# A minibinder against the loops of a 4Fe-4S domain protein

The surface covered by the binder was made mostly of loops, with small contributions from strands and a helix. It mixed tryptophan, proline and valine side chains with arginines and exposed backbone. It belonged to a divergent 4Fe-4S mono-cluster domain-containing protein from Actinomycetes.

Target sequence: MSDQDPIKEYPTDGVVVTWEPGRCRHARECVRGLPQVFDPQRRPWIDADAATAEDLVRVIDRCPSYALGYRTADGRARVAPTD

Starting minibinder, 94 residues: SRRNRGLALMRATLIEIRDRARVVRGISAAARQYLISFAQALIRSLEHEPFDSDADIDELIFRFRFMSDESAELSPELHRIAAAHEEHIIRRLQ

Backbone model:
Amino acid sequence: MSDQDPIKEYPTDGVVVTWEPGRCRHARECVRGLPQVFDPQRRPWIDADAATAEDLVRVIDRCPSYALGYRTADGRARVAPTD
Amino acid sequence: SRRNRGLALMRATLIEIRDRARVVRGISAAARQYLISFAQALIRSLEHEPFDSDADIDELIFRFRFMSDESAELSPELHRIAAAHEEHIIRRLQ
Repeated sequence: MSDQDPIKEYPTDGVVVTWEPGRCRHARECVRGLPQVFDPQRRPWIDADAATAEDLVRVIDRCPSYALGYRTADGRARVAPTD
Repeated sequence: SRRNRGLALMRATLIEIRDRARVVRGISAAARQYLISFAQALIRSLEHEPFDSDADIDELIFRFRFMSDESAELSPELHRIAAAHEEHIIRRLQ
């Protein structure tokens, strides 16, 4: 674990979901796409085991602020642009 | 501490929203229950769980602002309560 890594990770069998809370602009794409995974009434609000890796990738790709990301077992990744 | 005062203000604001949501007119029973349940979930989290890291605080702010935005769509009165304190809450937490 990095000393200065603010990003939370949620590993599953085929994908690691990442969450950087400070980037979120609450665009609601994640809540609309997978409400069983992304539920702001919960803590933690993400239950990454509640969907398939393919569905997670599809919905997270719609996050406009890159607050959500992923790394798949087959080498795909979505990461925030460098500042 | 500044952070503790921000958490206390958030909790007090959520209690006000919950209690007012029980009686405001002009919203459906489903909308009423949604807002009450959301406020109660945040209150329970504040009462029973630690908020030690910056990431925990950022997630909490995310959840509160999400509820505030939902309130704006469902009840102008409840939105005004959330909005009245939101800047002060966030400034103390950040």

All structures, and all judgments of whether binding rose, fell or held steady, were computed rather than measured.

In the starting model, the binder's helix 3 supplied most of the interface. Its Phe62 and Phe66 lay on either side of Arg63 in the sequence, and all three touched target Pro40. Farther along, acidic side chains met target His26 and Arg28. The binder loop before this helix lay against target Arg43, while helix 2 reached target Pro40 and Gln41. Each step applied one or more swaps to the best design so far.

## The contacts of helix 2 and the far end of helix 3

Step 1 combined F38Y, D69L and E70R. Compared with the start, this binder showed a large loss of predicted affinity. Binder Phe38 had rested on target Pro40 and Gln41, Asp69 had hydrogen-bonded to target His26, and Glu70 had formed a salt bridge with target Arg28. The variant could not be placed reliably on the target. Removing acidic groups from this basic neighbourhood was a plausible cause, but no single swap could be blamed.

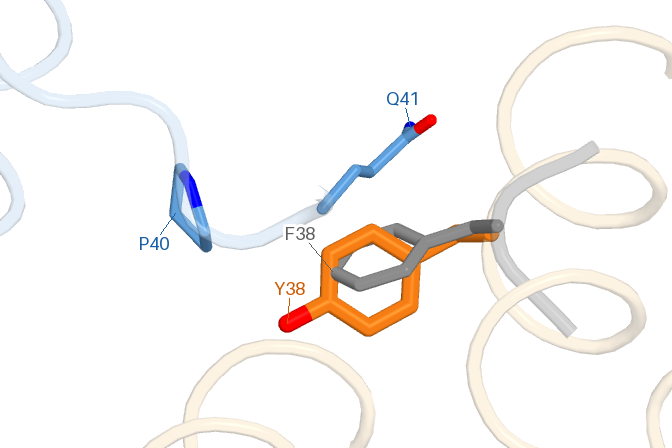
F38Y beside target Pro40 and Gln41, with the old side chain in gray, the new one in orange and target residues in blue. The close-ups each come from a single predicted structure, whose polar contacts are dashed; the description keeps to bonds found in a majority of the models.

Step 2 made E73R alone, and the computed verdict was a gain. Binder Glu73 had formed a salt bridge with target Arg28, whereas Arg73 brought a like charge close to it. Arginines can stack their flat guanidinium groups despite their charge, but the contacts here did not explain the improvement. The swap was carried forward.

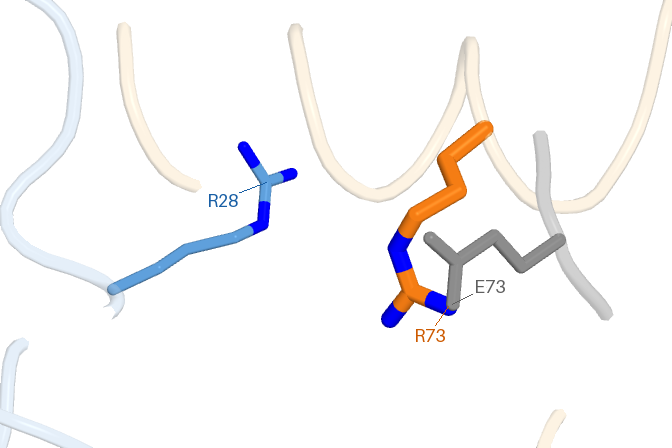
E73R beside target Arg28.

## The middle of helix 3 and the loop before it

In step 3, F51I and F66I made predicted binding much weaker. Binder Phe51 had leaned on target Arg43, and Phe66 had covered target Ala27, Arg28, Val31 and Pro40. No dependable bound structure emerged with the isoleucines. Isoleucine is hydrophobic but lacks a broad, flat ring, so shape may have mattered at either position. Both swaps were dropped.

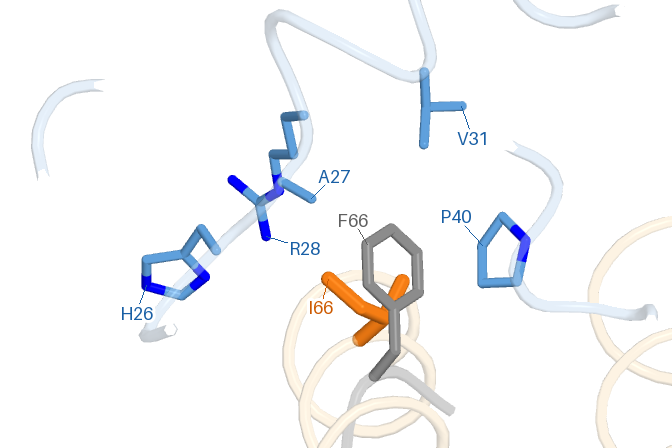
F66I among target His26, Ala27, Arg28, Val31 and Pro40.

Step 4, pairing F62Y with R63L, was flagged for a steep fall in expected affinity. Binder Phe62 had nestled among target Trp19, Cys24, Ala27, Pro40 and Trp45, while Arg63 had hydrogen-bonded to the backbone of target Pro40, Gln41 and Arg42. The variant's placement was uncertain. Tyrosine would bring a hydroxyl into a largely nonpolar site, and a leucine side chain cannot donate hydrogen bonds, so either swap could have contributed.

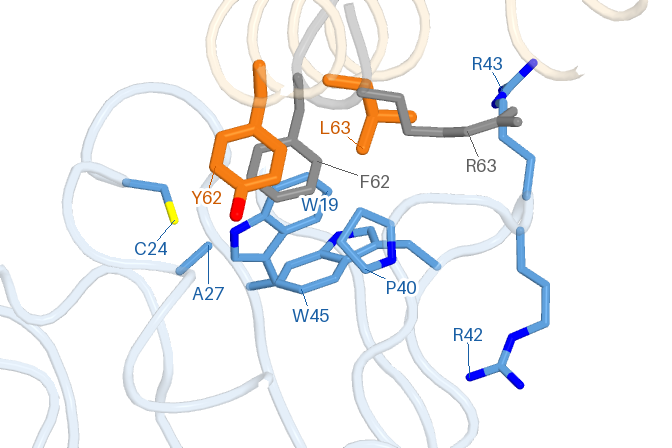
F62Y and R63L with target Trp19, Cys24, Pro40, Arg42 and Trp45.

Step 5 brought in E49Q, A55D and D69S, which together seemed to help modelled binding. Binder Gln49 stayed against target Arg43, exchanging a salt bridge for a hydrogen bond. Binder Asp55, like the alanine before it, only grazed target Lys8, and Ser69 rested against target His26 where aspartate had made a hydrogen bond. Elsewhere, binder Glu59 lost touch with target Trp19, and binder Phe66 with target Arg28. These contacts pointed to no clear source of the gain, and all three swaps were kept.

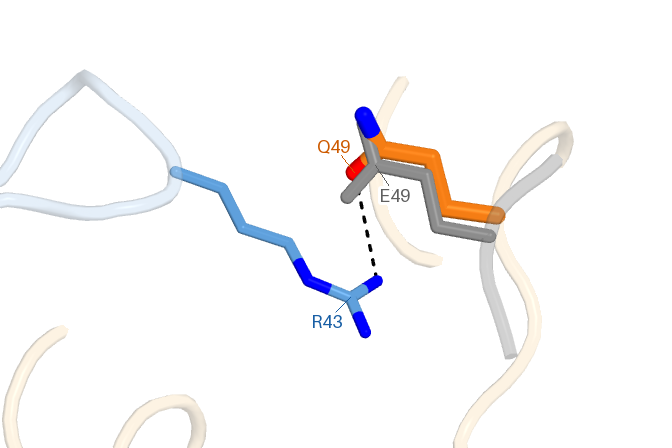
E49Q beside target Arg43.

In step 6, the predicted effect of F38R and R63L was to weaken binding greatly. The swaps removed the binder's ring from target Pro40 and Gln41, along with its hydrogen-bond donors to the adjoining backbone. No trustworthy complex was obtained. R63L had now appeared in two large losses, although never alone.

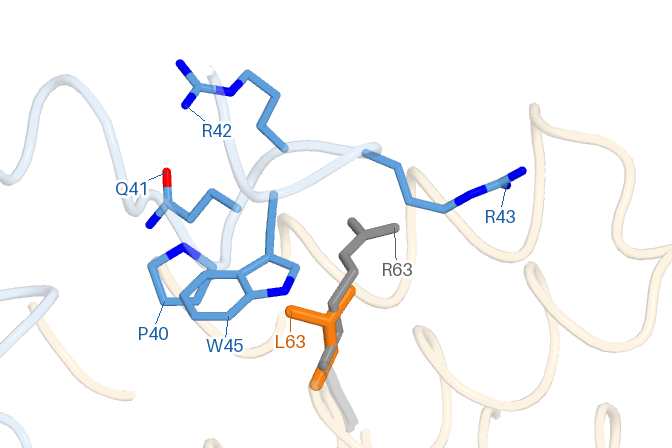
R63L with target Pro40, Gln41, Arg42, Arg43 and Trp45.

Step 7 made R63M alone. Relative to the best design so far, it showed a large loss of computed affinity. Binder Met63 touched target Arg43 but gave up arginine's hydrogen bonds to the target backbone from Pro40 to Arg42. Binder Gln49 and the backbone of Pro50 also lost their hydrogen bonds to target Arg43. Methionine is long and flexible like arginine, so the result suggested that the polar tip was what mattered, perhaps also steadying the neighbouring contacts.

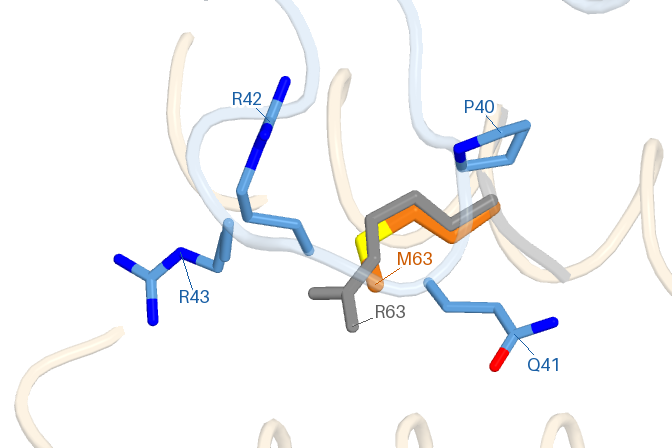
R63M with target Pro40, Gln41, Arg42 and Arg43.

For step 8, Q49E with R65E, the prediction was a gain. Restored binder Glu49 regained its salt bridge with target Arg43, while position 65 only brushed target His26 before and after. A more negative binder may have suited this arginine-rich surface. However, swaps in both directions at position 49 had now accompanied gains, so the salt bridge could not be given the credit. Both swaps were retained.

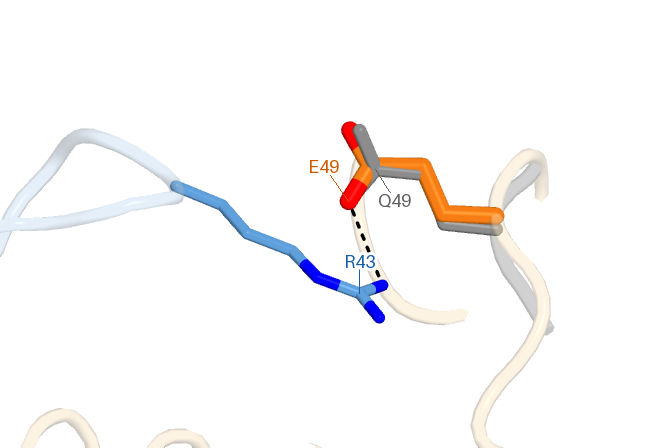
Q49E beside target Arg43.

## The surface around target His26 and Arg28

In step 9, E70R made modelled binding much weaker. Binder Arg70 still lay against target Arg28, but a like charge replaced the salt bridge. Binder Arg73, which by now also rested on that arginine, lost its contact, while binder Glu59 regained contact with target Trp19. The same charge reversal had been favored at position 73. One reading was that target Arg28 tolerated a positive neighbour as long as it kept binder Glu70 as a partner.

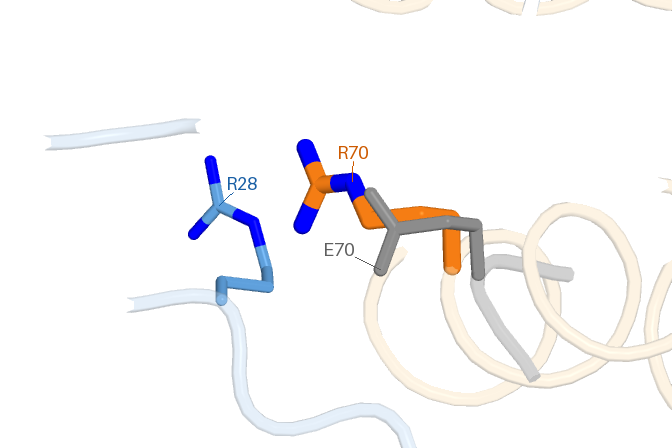
E70R beside target Arg28.

Step 10 combined N4R, E49D and F66Y, and predicted affinity went sharply down. Binder position 4 made no lasting contact in either form. The shorter Asp49 kept the salt bridge to target Arg43, though binder Phe51 lost its contact there. Binder Tyr66 still covered target His26, Val31 and Pro40, and also reached Arg28. So small a rearrangement did not readily account for so large a loss.

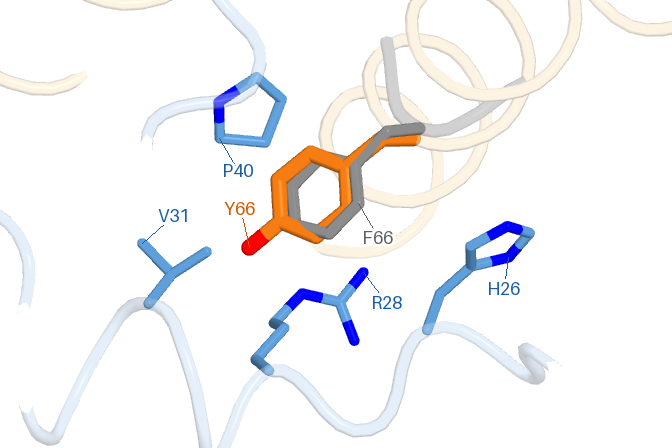
F66Y among target His26, Arg28, Val31 and Pro40.

Step 11, with T13L, F66Y and S69A, seemed to hurt computed binding badly. Binder position 13 had no stable contact before or after. This time Tyr66 touched target Arg28, Val31 and Pro40 but not His26, and binder Ala69 lost serine's contact with that histidine too. Uncovering target His26 may have contributed to the loss.

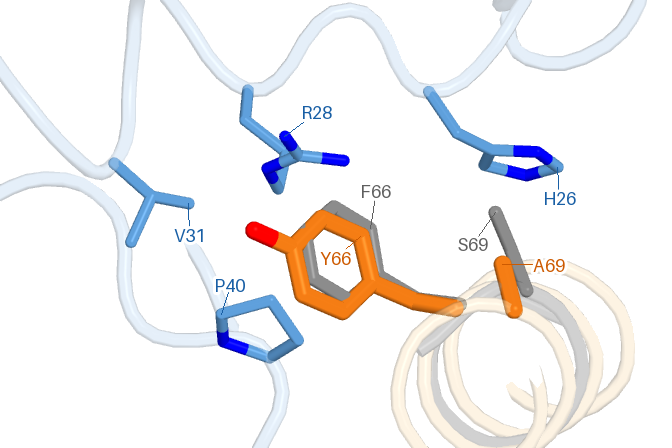
F66Y and S69A with target His26, Arg28, Val31 and Pro40.

In step 12, the expected effect of Q33R, E65R and F66Y was to weaken binding. Binder position 33 still had no settled contact, and position 65 remained at the fringe of target His26. Binder Tyr66 added target Arg28 to phenylalanine's contacts, and binder Ser37 gained a hydrogen bond to target Gln41. All three Tyr66 variants had fared worse, suggesting that a hydroxyl fitted poorly near target Val31 and Pro40, although the swap was never isolated. The step 8 binder remained the best design so far.

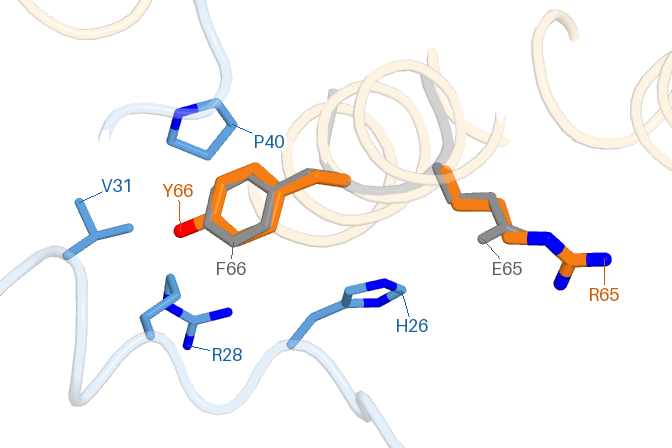
F66Y and E65R with target His26, Arg28, Val31 and Pro40.

## The target loop from Pro40 to Trp45

Step 13 made D56E and R63K. Against the best design so far, this binder showed a large loss of predicted affinity. Both swaps preserved charge, and binder Glu56 kept the salt bridge to target Arg43. Binder Lys63 still touched target Pro40 and bonded to the backbone of Arg42, but lost the hydrogen bonds to Pro40 and Gln41. Binder Phe62 also came away from target Pro40. Arginine spreads its donors across a wider group than lysine does, so positive charge alone was probably insufficient here.

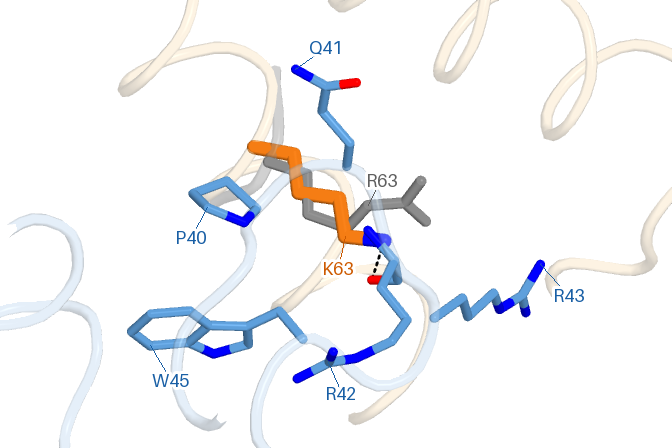
R63K with target Pro40, Gln41, Arg42, Arg43 and Trp45.

For step 14, F51E, the computed verdict was essentially no change. Binder Glu51 formed a salt bridge with target Arg43 where the ring had lain against it, and binder Asp55 gained a backbone hydrogen bond with target Lys8. Arginine can partner either an aromatic face or a carboxylate, and here the two seemed roughly interchangeable. Phe51 was kept.

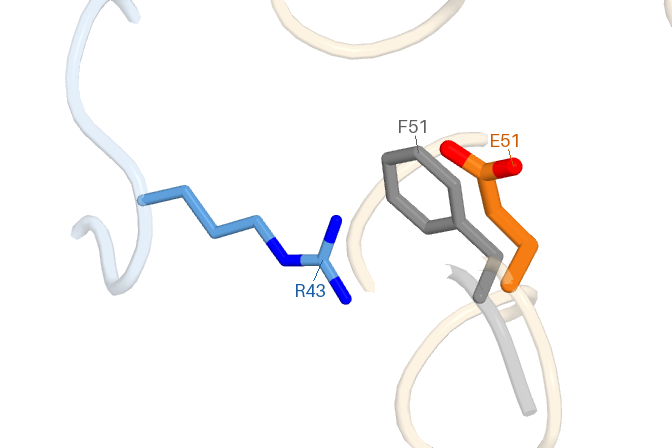
F51E beside target Arg43.

In step 15, E59H and S69D made predicted binding far weaker. Binder Glu59 had lain along target Pro44 and Trp45 and hydrogen-bonded to the latter's backbone. His59 instead bonded to the backbone of target Pro40 and Arg42 and touched Arg43, and the binder shifted. Its Phe38 and Arg63 made new hydrogen bonds with target Gln41, but its Ala41 left that residue and its Glu49 left target Arg43. Binder Asp69 touched target His26 as serine had, which made position 59 the likelier cause, though unproven.

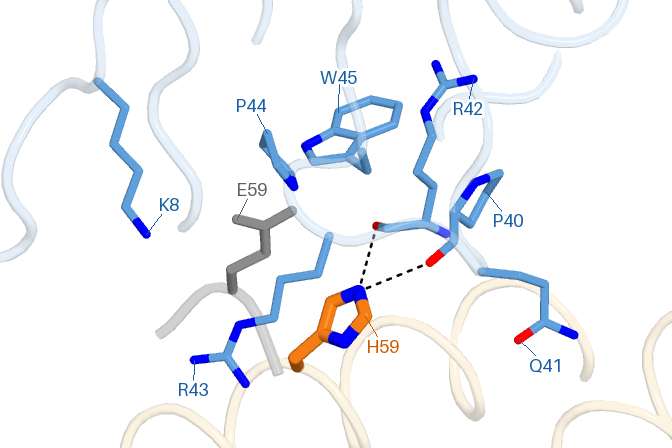
E59H with target Lys8 and the target loop from Pro40 to Trp45.

## Along the face of helix 3

Step 16 made E70N, and expected affinity went down. Binder Asn70 offered target Arg28 a hydrogen bond in place of a salt bridge and close packing, while binder Ser37 gained a hydrogen bond to target Gln41. Together with step 9, this suggested an electrostatic order at position 70: negative glutamate first, neutral asparagine next and positive arginine last.

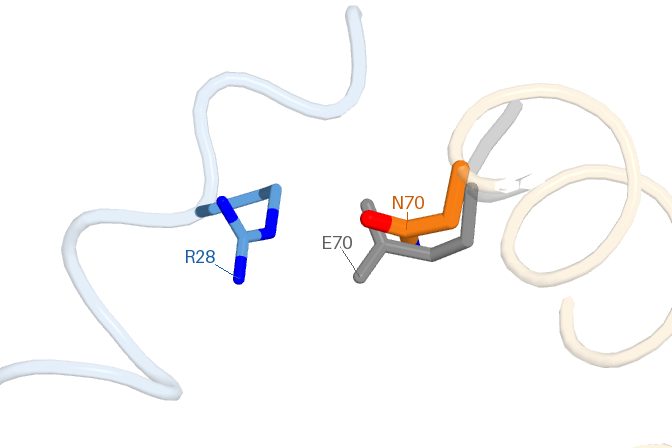
E70N beside target Arg28.

Step 17 combined E59K, F62I and F66V, which seemed to hurt modelled binding severely. The variant had no reliable position on the target. Lysine could not have accepted binder Glu59's hydrogen bond from the backbone of target Trp45. The smaller, branched side chains probably also underfilled the sites of binder Phe62, by target Trp19 and Trp45, and binder Phe66, by target Val31. These effects could not be separated, and none of the swaps was kept.

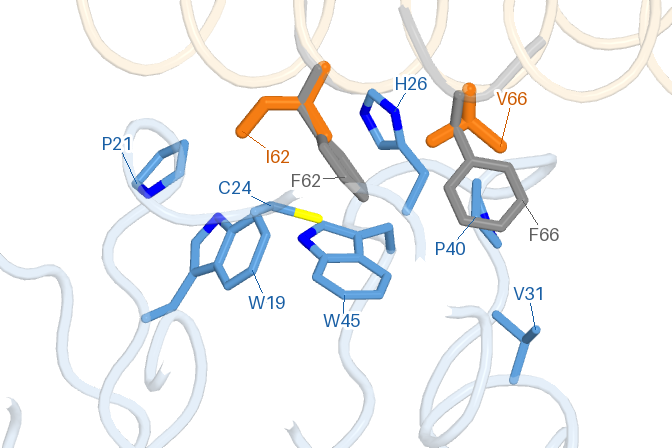
F62I and F66V, laid onto the earlier design's pose, with target Trp19, Cys24, His26, Val31, Pro40 and Trp45.

## The whole interface

The best design overall came from step 8. It carried A55D, R65E, D69S and E73R, with position 49 back at its original glutamate. It was predicted to bind far better than the start, and its interface was modelled with confidence.

Final sequence: SRRNRGLALMRATLIEIRDRARVVRGISAAARQYLISFAQALIRSLEHEPFDSDDDIDELIFRFEFMSSESARLSPELHRIAAAHEEHIIRRLQ

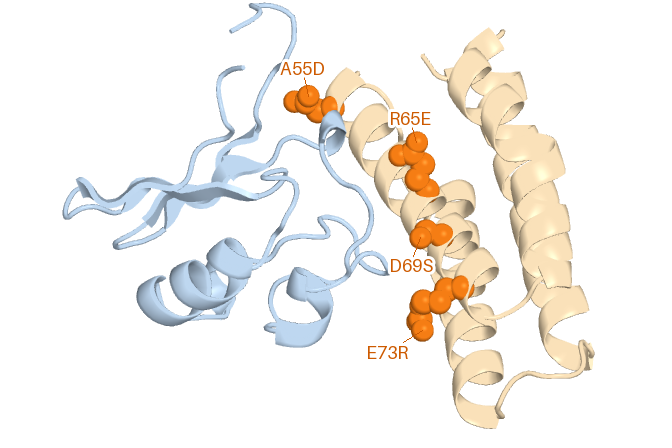
The final complex, with the target in pale blue, the binder in pale orange and side chains that differ from the start as orange spheres.

The predictions most clearly favored two binder residues, each tested by single swaps. Arg63 spread hydrogen bonds along the target backbone from Pro40 to Arg42, and Glu70 paired with target Arg28. Combined swaps gave less direct support to phenylalanine at binder position 62, against target Trp19, Cys24, Pro40 and Trp45, and at position 66, against target His26, Val31 and Pro40. They likewise favored binder Glu59 as an acceptor for the backbone of target Trp45.

The edges allowed more choice. Binder Glu49 and Asp56 supplied acidic partners for target Arg43, and position 51 served about equally well with a ring or an acid. Binder Asp55, Glu65 and Ser69 were favored only in combinations, and Arg73 was favored alone for reasons the contacts left unclear.

The predictions argued against replacing binder Arg63, even with a side chain of similar length or charge, and against neutralizing or reversing Glu70. More tentatively, they disfavored histidine or lysine at binder position 59, and tyrosine or smaller branched side chains at positions 62 and 66.